Side-Chain Swaps in a Minibinder Against a Ribosomal Protein Acetyltransferase

The target was ribosomal protein S18-alanine N-acetyltransferase from Pseudoclavibacter alba.

Target sequence: MPALVIREARQDDLAELMRLERESFPLDAWSDTTMRRTIASPHSRMLVIDTSEPGTEPALRGYASVLAAQGSGEADVETINIDPVVRRGGWATRLLAELSTWAAERGAKQLFLEVRANGDAAIRLYESLTFEEIGRRANYYRAEGQDAIVMRASIQDVIARAEQRLIARATEPEREAMEDMQS

Starting binder sequence: MRPGFPPERYIRQIARLFQALLRHPRADPERVRRFGEEFQRLLRGPPDREAYEDLLERLADAYDALQ

Predicted starting complex, target first:
Amino acid sequence: MPALVIREARQDDLAELMRLERESFPLDAWSDTTMRRTIASPHSRMLVIDTSEPGTEPALRGYASVLAAQGSGEADVETINIDPVVRRGGWATRLLAELSTWAAERGAKQLFLEVRANGDAAIRLYESLTFEEIGRRANYYRAEGQDAIVMRASIQDVIARAEQRLIARATEPEREAMEDMQS
Amino acid sequence: MRPGFPPERYIRQIARLFQALLRHPRADPERVRRFGEEFQRLLRGPPDREAYEDLLERLADAYDALQ
Repeated sequence: MPALVIREARQDDLAELMRLERESFPLDAWSDTTMRRTIASPHSRMLVIDTSEPGTEPALRGYASVLAAQGSGEADVETINIDPVVRRGGWATRLLAELSTWAAERGAKQLFLEVRANGDAAIRLYESLTFEEIGRRANYYRAEGQDAIVMRASIQDVIARAEQRLIARATEPEREAMEDMQS
Repeated sequence: MRPGFPPERYIRQIARLFQALLRHPRADPERVRRFGEEFQRLLRGPPDREAYEDLLERLADAYDALQ
């Protein structure tokens, strides 16, 4: 595997982001406009998993974005997408840790997300990071006919638990990888 | 958030930013009132994700400008 690096998204990433987006969400992908707007927003931060090597074409293996407007005191996961070929590597946990740290610097105390009610692997991942269900929204994912579960965590608890899990992965990677699944 | 209804985060963050602006000593009360009217119209109308995103961004920009 080429080296994987987490870095801020740039507008030049749009083609790769939209490729991943359409592959992962063929029925309800974000538009190019929504992706460009999210990359540019000062109230959100988007990180990418970059697998590019020097002297080769750029390639991405995932991305995530958190919204944390100053003054709100809260943050929300806008999207998170990990290419299946790099799942089980703790990348969702790494993205959430960095984005949560950024959101905390902006004054956020709690982190919210919506997840498909039938997304057992994603729900287990979020629970492992201290998220708890606080509500449900009927038919939120209309293209799929699925309810959303609304989950919430203390942002400091997410940061601390993510660090613990990443340390554990460095010493026992096979066990930790079984828990890092999307959907 | 794959195209569809306004996610709960927009509604929640808009409401909290609106309250922060209402309480801010330097916020223009007429501008804050117009934000509130726009929010109420969006809540009563058909879902419009882009309109919620735009309102959130404008509220957040207004708050940042007072810092």

All structures and binding effects described here were computed, and none was measured.

The first candidate carried L17M/E53Q and was predicted to hold the target more tightly than the starting binder. In the binder's first helix, Leu17 had touched only the target's Gly71, whereas the longer, flexible methionine lay along the loop from Ala69 to Ser72. In the third helix, Gln53 gave up the glutamate's salt bridge to target Arg37, but packed against that residue and hydrogen-bonded to Thr38. Either swap could have supplied the gain. This candidate became the parent sequence, the base for further swaps.

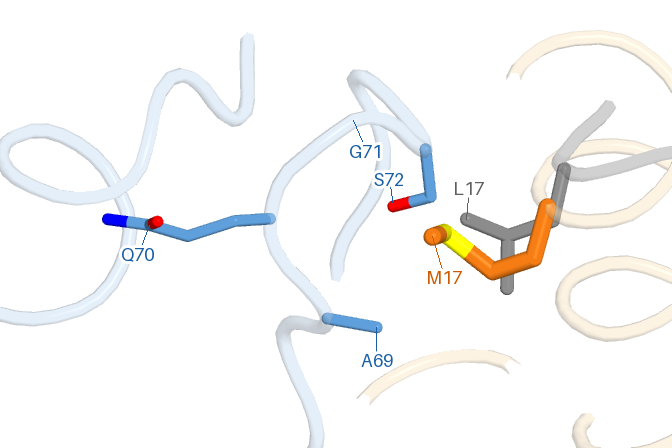
L17M beside target Ala69, Gln70, Gly71 and Ser72, with the old side chain gray, the new one orange and target residues blue. The close-ups each come from a single predicted structure, whose polar contacts are dashed; the discussion ignores those that don't recur across predictions.

For the binder carrying L56Y, predicted association was favored over the parent sequence. Leu56, in the third helix, had rested against target Leu67. Tyrosine kept that contact, also packed against His43 and Ala69, and hydrogen-bonded to the backbone of both. A ring tipped with a hydroxyl apparently suited a site offering both nonpolar surface and free backbone groups. The swap was kept, although binder Glu57 lost its salt bridge to target Arg37.

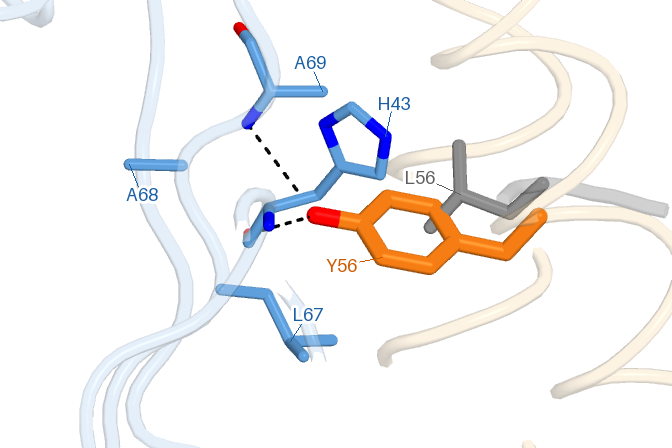
L56Y with target His43, Leu67, Ala68 and Ala69.

The binder with R16K/E57H was expected to bind far less avidly than the parent sequence. Arg16, in the first helix, had formed salt bridges with target Glu74 and Asp76. Lysine had the same charge but lacked the broad guanidinium group, and it only grazed Ser72 and Glu74. His57 preserved the hydrogen bond to target Ser41 and added one to Glu78, yet the binder shifted on the target. The lost salt bridges were a plausible cause, but the swaps could not be separated. Neither was kept.

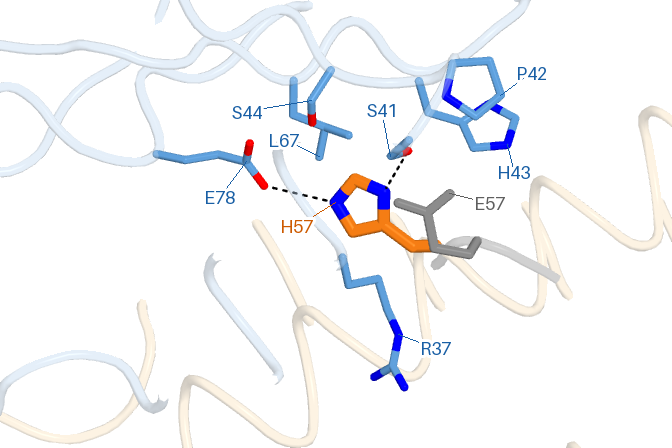
E57H with target Arg37, Ser41, His43, Glu78 and nearby residues.

The swap P3R was classed as reducing predicted affinity. Pro3, in the binder's N-terminal loop, had no lasting contact with the target, while arginine lay against target Asp28. However, binder Phe5 and Glu8 both lost their packing on target Tyr140. Removing the rigid proline may have unsettled this stretch of the binder, and the parent sequence was retained.

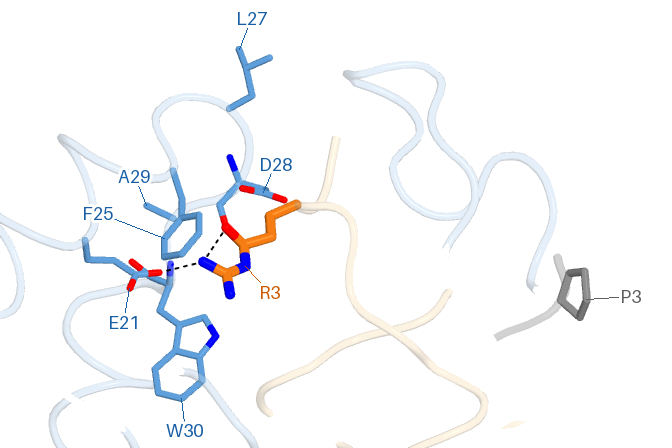
P3R near target Phe25, Asp28 and Trp30, with the old binder overlaid on the new pose.

With F5S/Q13Y, the modelled interface was greatly weakened. Gln13, in the first helix, had hydrogen-bonded to target Ser72 and Asp76 and to the backbone of Leu67 and Glu74. Tyrosine packed against Leu67 and Asp76 but made none of these bonds, probably because its ring could not stand in for a compact amide that both donates and accepts. In the binder's loop, position 5 left target Tyr140 for Trp30 on becoming serine. Either change could have contributed, and both were discarded.

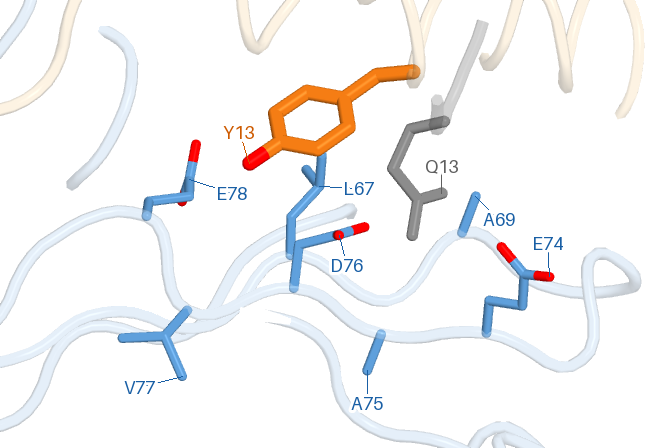
Q13Y with target Leu67, Glu74, Asp76 and nearby residues.

With E57L, the target was predicted to be held far more weakly. Glu57, in the third helix, had hydrogen-bonded to target Ser41. Leucine could only pack against Ser41 and Arg37, and the binder changed position, losing packing on target Tyr140. The earlier histidine had also accompanied a shift despite keeping the Ser41 bond, so the negative charge near Arg37 may have mattered more than that bond alone. Glu57 stayed.

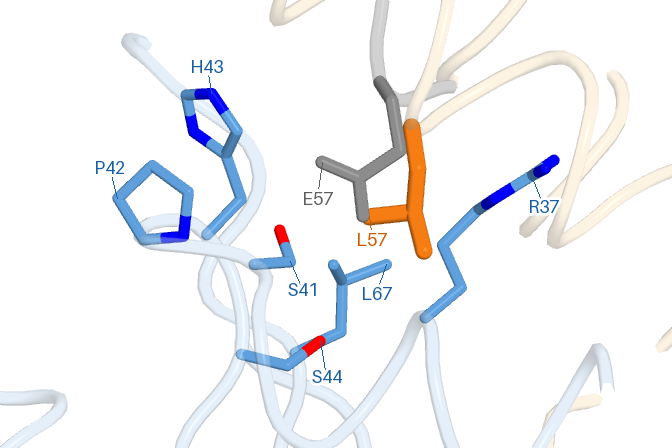
E57L with target Arg37, Ser41, Pro42, His43, Ser44 and Leu67.

For the binder carrying F5R/R9A, computed association was more favorable than for the parent sequence. Arg5 still packed on target Tyr140, as phenylalanine had, and it also reached Tyr141 and formed a salt bridge with Asp28. In the first helix, Arg9 had stretched across target Leu67, Asp76 and Glu78 and paired with Glu114, whereas alanine touched only Asp76. Meanwhile, binder Tyr10 packed against target Glu78, and binder Arg12 against Asp76. Removing a bulky side chain may have let its neighbors settle closer, although neither swap was tested alone. This candidate became the parent sequence.

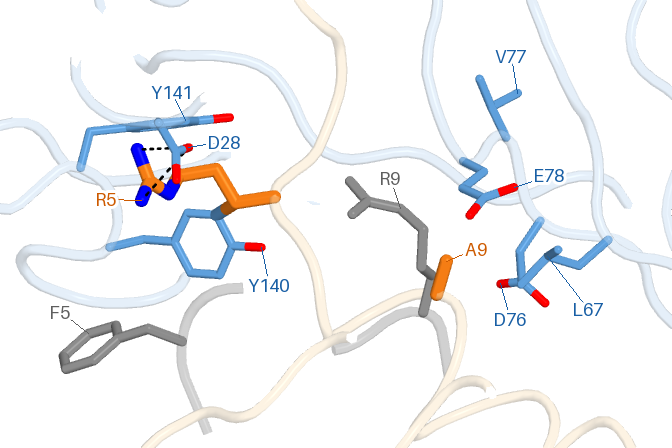
R9A and F5R with target Asp28, Leu67, Asp76, Val77, Glu78, Tyr140 and Tyr141.

The binder with E8W/A60R was predicted to bind much less avidly than the parent sequence. Glu8, in the first helix, had packed on target Tyr140 and formed a salt bridge with Arg137, while lying near the like-charged Glu114. Tryptophan packed on Arg137 and Tyr140 without the charge pairing. In the third helix, Ala60 had sat against target His43, and arginine extended farther to Gln70. The binder shifted and the recently gained packing of its Tyr10 and Arg12 disappeared, suggesting too much bulk at one or both sites. The pair was dropped.

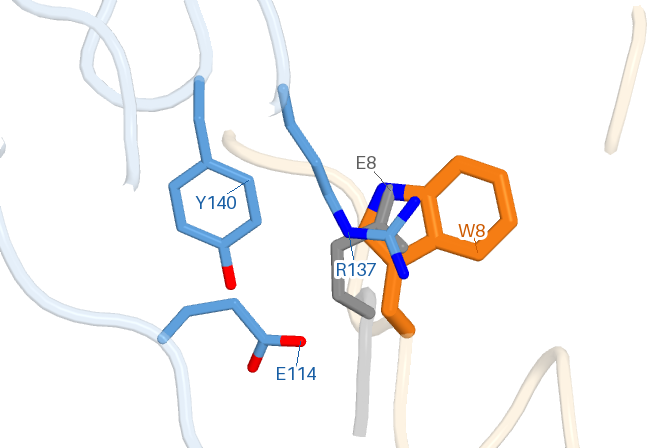
E8W with target Glu114, Arg137 and Tyr140.

The pair G4N/P6Q was classed as neutral for predicted affinity. Both positions lay in the binder's N-terminal loop. Gly4 had only brushed target Glu114 and Tyr141, and Asn4 gained a backbone hydrogen bond to Arg142. Gln6 kept the backbone bond that proline had made to target Tyr140. Main-chain contacts can be made by many residue types, which may explain the tolerance. The parent sequence was unchanged.

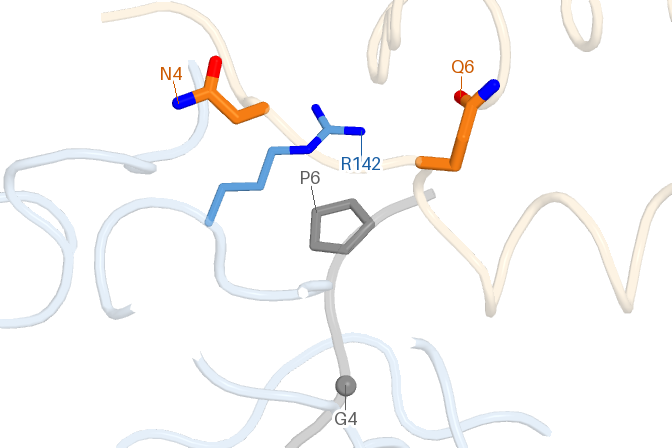
G4N and P6Q near target Arg142, with the old binder overlaid on the new pose.

In the model, Q53T/A60L weakened the interface severely. Binder Gln53 had hydrogen-bonded to Thr38 and the Thr34 backbone on a target helix. The shorter threonine retained only the packing against Arg37, presumably for lack of reach. Leu60 touched target Ala69 as well as His43. This was another large loss involving a bigger residue at position 60, but again a second swap clouded the cause. Neither was adopted.

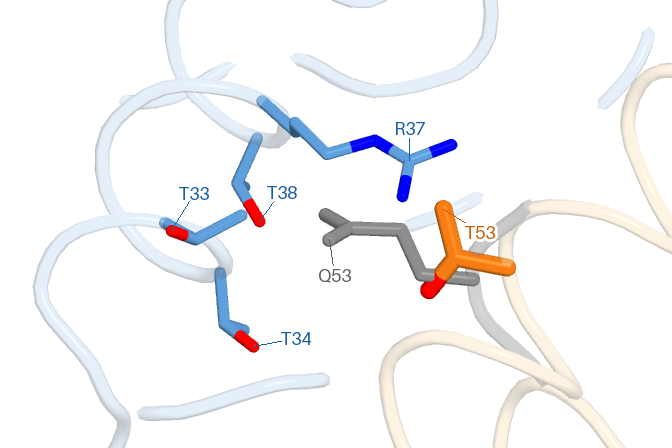
Q53T with target Thr33, Thr34, Arg37 and Thr38.

With E8A/D64N, the predicted hold on the target was far weaker. Ala8 lost the salt bridge to target Arg137, but still packed on Glu114 and Tyr140 and made a backbone hydrogen bond to the latter. Near the end of the third helix, Asn64 skimmed target His43 and Gln70 just as aspartate had. Binder Tyr56 also lost a hydrogen bond to the backbone of target Ala68. These modest changes did not explain so large a drop, and the candidate was set aside.

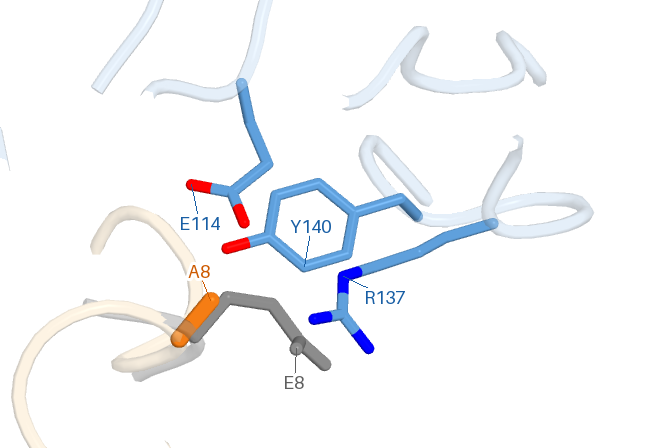
E8A with target Glu114, Arg137 and Tyr140.

For the binder carrying P3S, predicted association was on par with the parent sequence. In this parent, binder Pro3 packed against target Ile80. Serine gave up that contact and lightly touched Asp28, while binder Gly4 gained a backbone hydrogen bond to target Arg142. The loop seemed able to trade one small contact for another. Pro3 was retained.

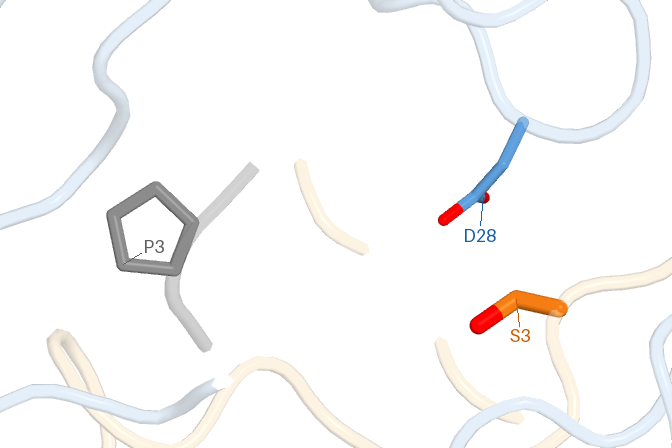
P3S near target Asp28, with the old binder overlaid on the new pose.

The binder with R5G was expected to bind about as avidly as the parent sequence. Glycine lost the salt bridge to target Asp28 and the packing on Tyr140 and Tyr141, making a main-chain hydrogen bond with Tyr140 instead. The arginine side chain therefore appeared dispensable. This pointed to R9A as the likelier source of the earlier gain, although it did not prove it. Arg5 remained in place.

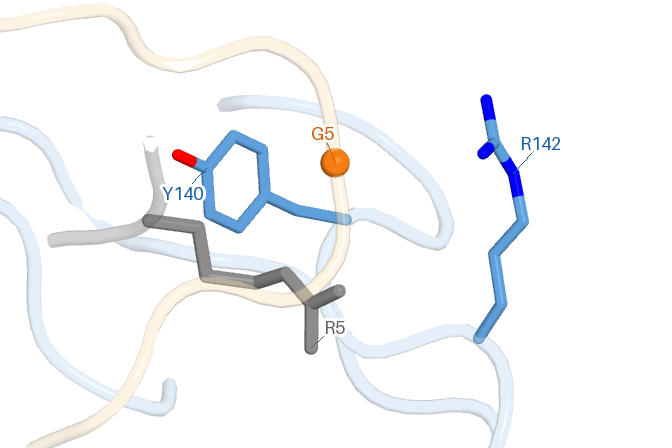
R5G near target Tyr140 and Arg142, with the old binder overlaid on the new pose.

The pair M1V/E8S was classed as having little effect on predicted affinity. Binder Met1 had hardly touched target Arg87, and valine made no stable contact. Ser8 lost the salt bridge to target Arg137, but hydrogen-bonded to Tyr140 and removed the negative charge beside Glu114. These effects may have offset each other, and the loss of that salt bridge alone now seemed an unlikely explanation for the E8A/D64N result. The parent sequence was kept.

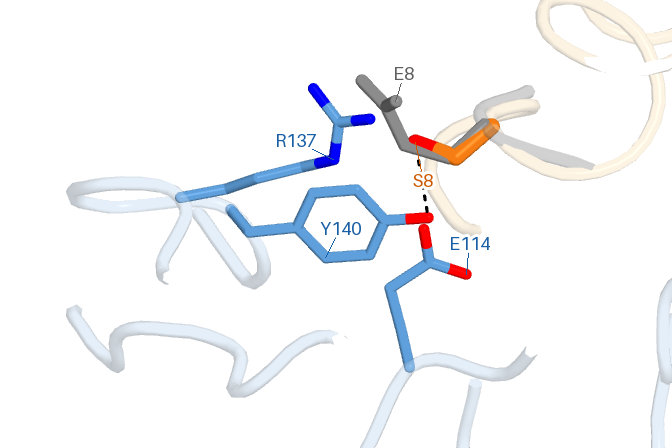
E8S with target Glu114, Arg137 and Tyr140.

When P3R was modelled again, now in the parent sequence containing F5R/R9A, it left the predicted strength of the interface about the same. Arginine gave up proline's packing on target Ile80 and made only glancing contact with Asp28. The same swap had been unfavorable when the binder had Phe5 and Arg9, so its effect apparently depended on the surrounding sequence. It was not carried forward.

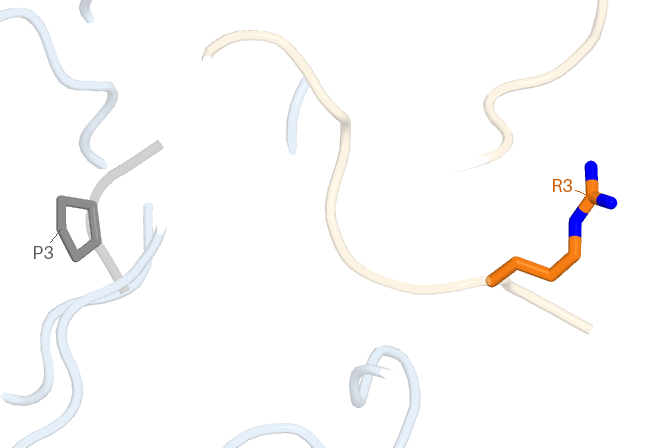
P3R with the old binder overlaid on the new pose and no target residue close enough to be drawn.

With M1L/E8N, the target was predicted to be held about equally tightly. Like valine before it, Leu1 found no steady partner. Asn8 packed against target Arg137 and Tyr140 without a salt bridge, again suggesting that a small, neutral polar residue could replace glutamate here. The parent sequence stood.

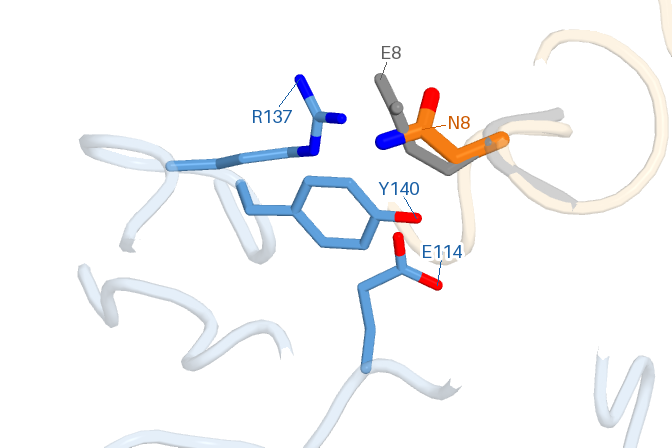
E8N with target Glu114, Arg137 and Tyr140.

The best design overall carried F5R/R9A/L17M/E53Q/L56Y. It was predicted to bind far better than the starting binder, and its interface was modelled with confidence.

Final binder sequence: MRPGRPPEAYIRQIARMFQALLRHPRADPERVRRFGEEFQRLLRGPPDREAYQDLYERLADAYDALQ

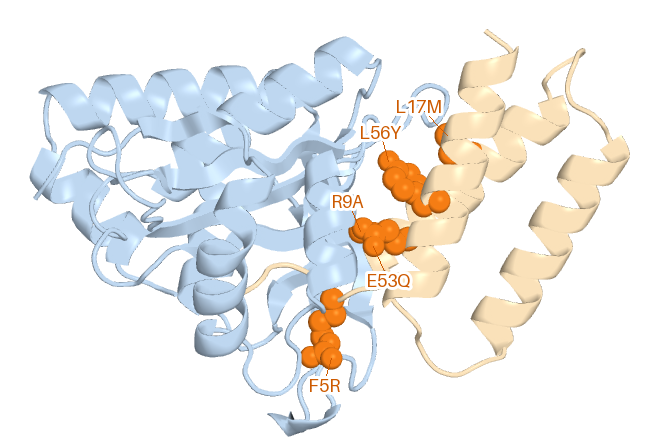
The final complex, with the target pale blue, the binder pale orange and the side chains that differ from the start shown as orange spheres.

The predictions favored a binder that engaged this target mainly through two helices. In the first helix, they favored arginines at positions 12 and 16 facing the acidic patch around target Asp76, a hydrogen-bonding glutamine at 13, and tyrosine at 10 against target Leu67 and Glu78. The best design also had a small residue at 9 and a methionine at 17 along the target's Ala69 to Ser72 loop. In the third helix, the clearest preferences were tyrosine at 56, bonding to the backbone at target His43 and Ala69, and glutamate at 57 near target Ser41 and Arg37. Glutamine at 53 and alanine at 60 completed this face, although the evidence for them came from paired swaps.

The predictions argued most directly against leucine at position 57. They also disfavored candidates with histidine at 57, lysine at 16, tyrosine at 13, threonine at 53, larger residues at 60, or E8A/D64N, though none of these swaps was isolated. Position 8 accepted serine or asparagine, and in the final background the binder's N-terminal loop tolerated varied side chains without any predicted gain.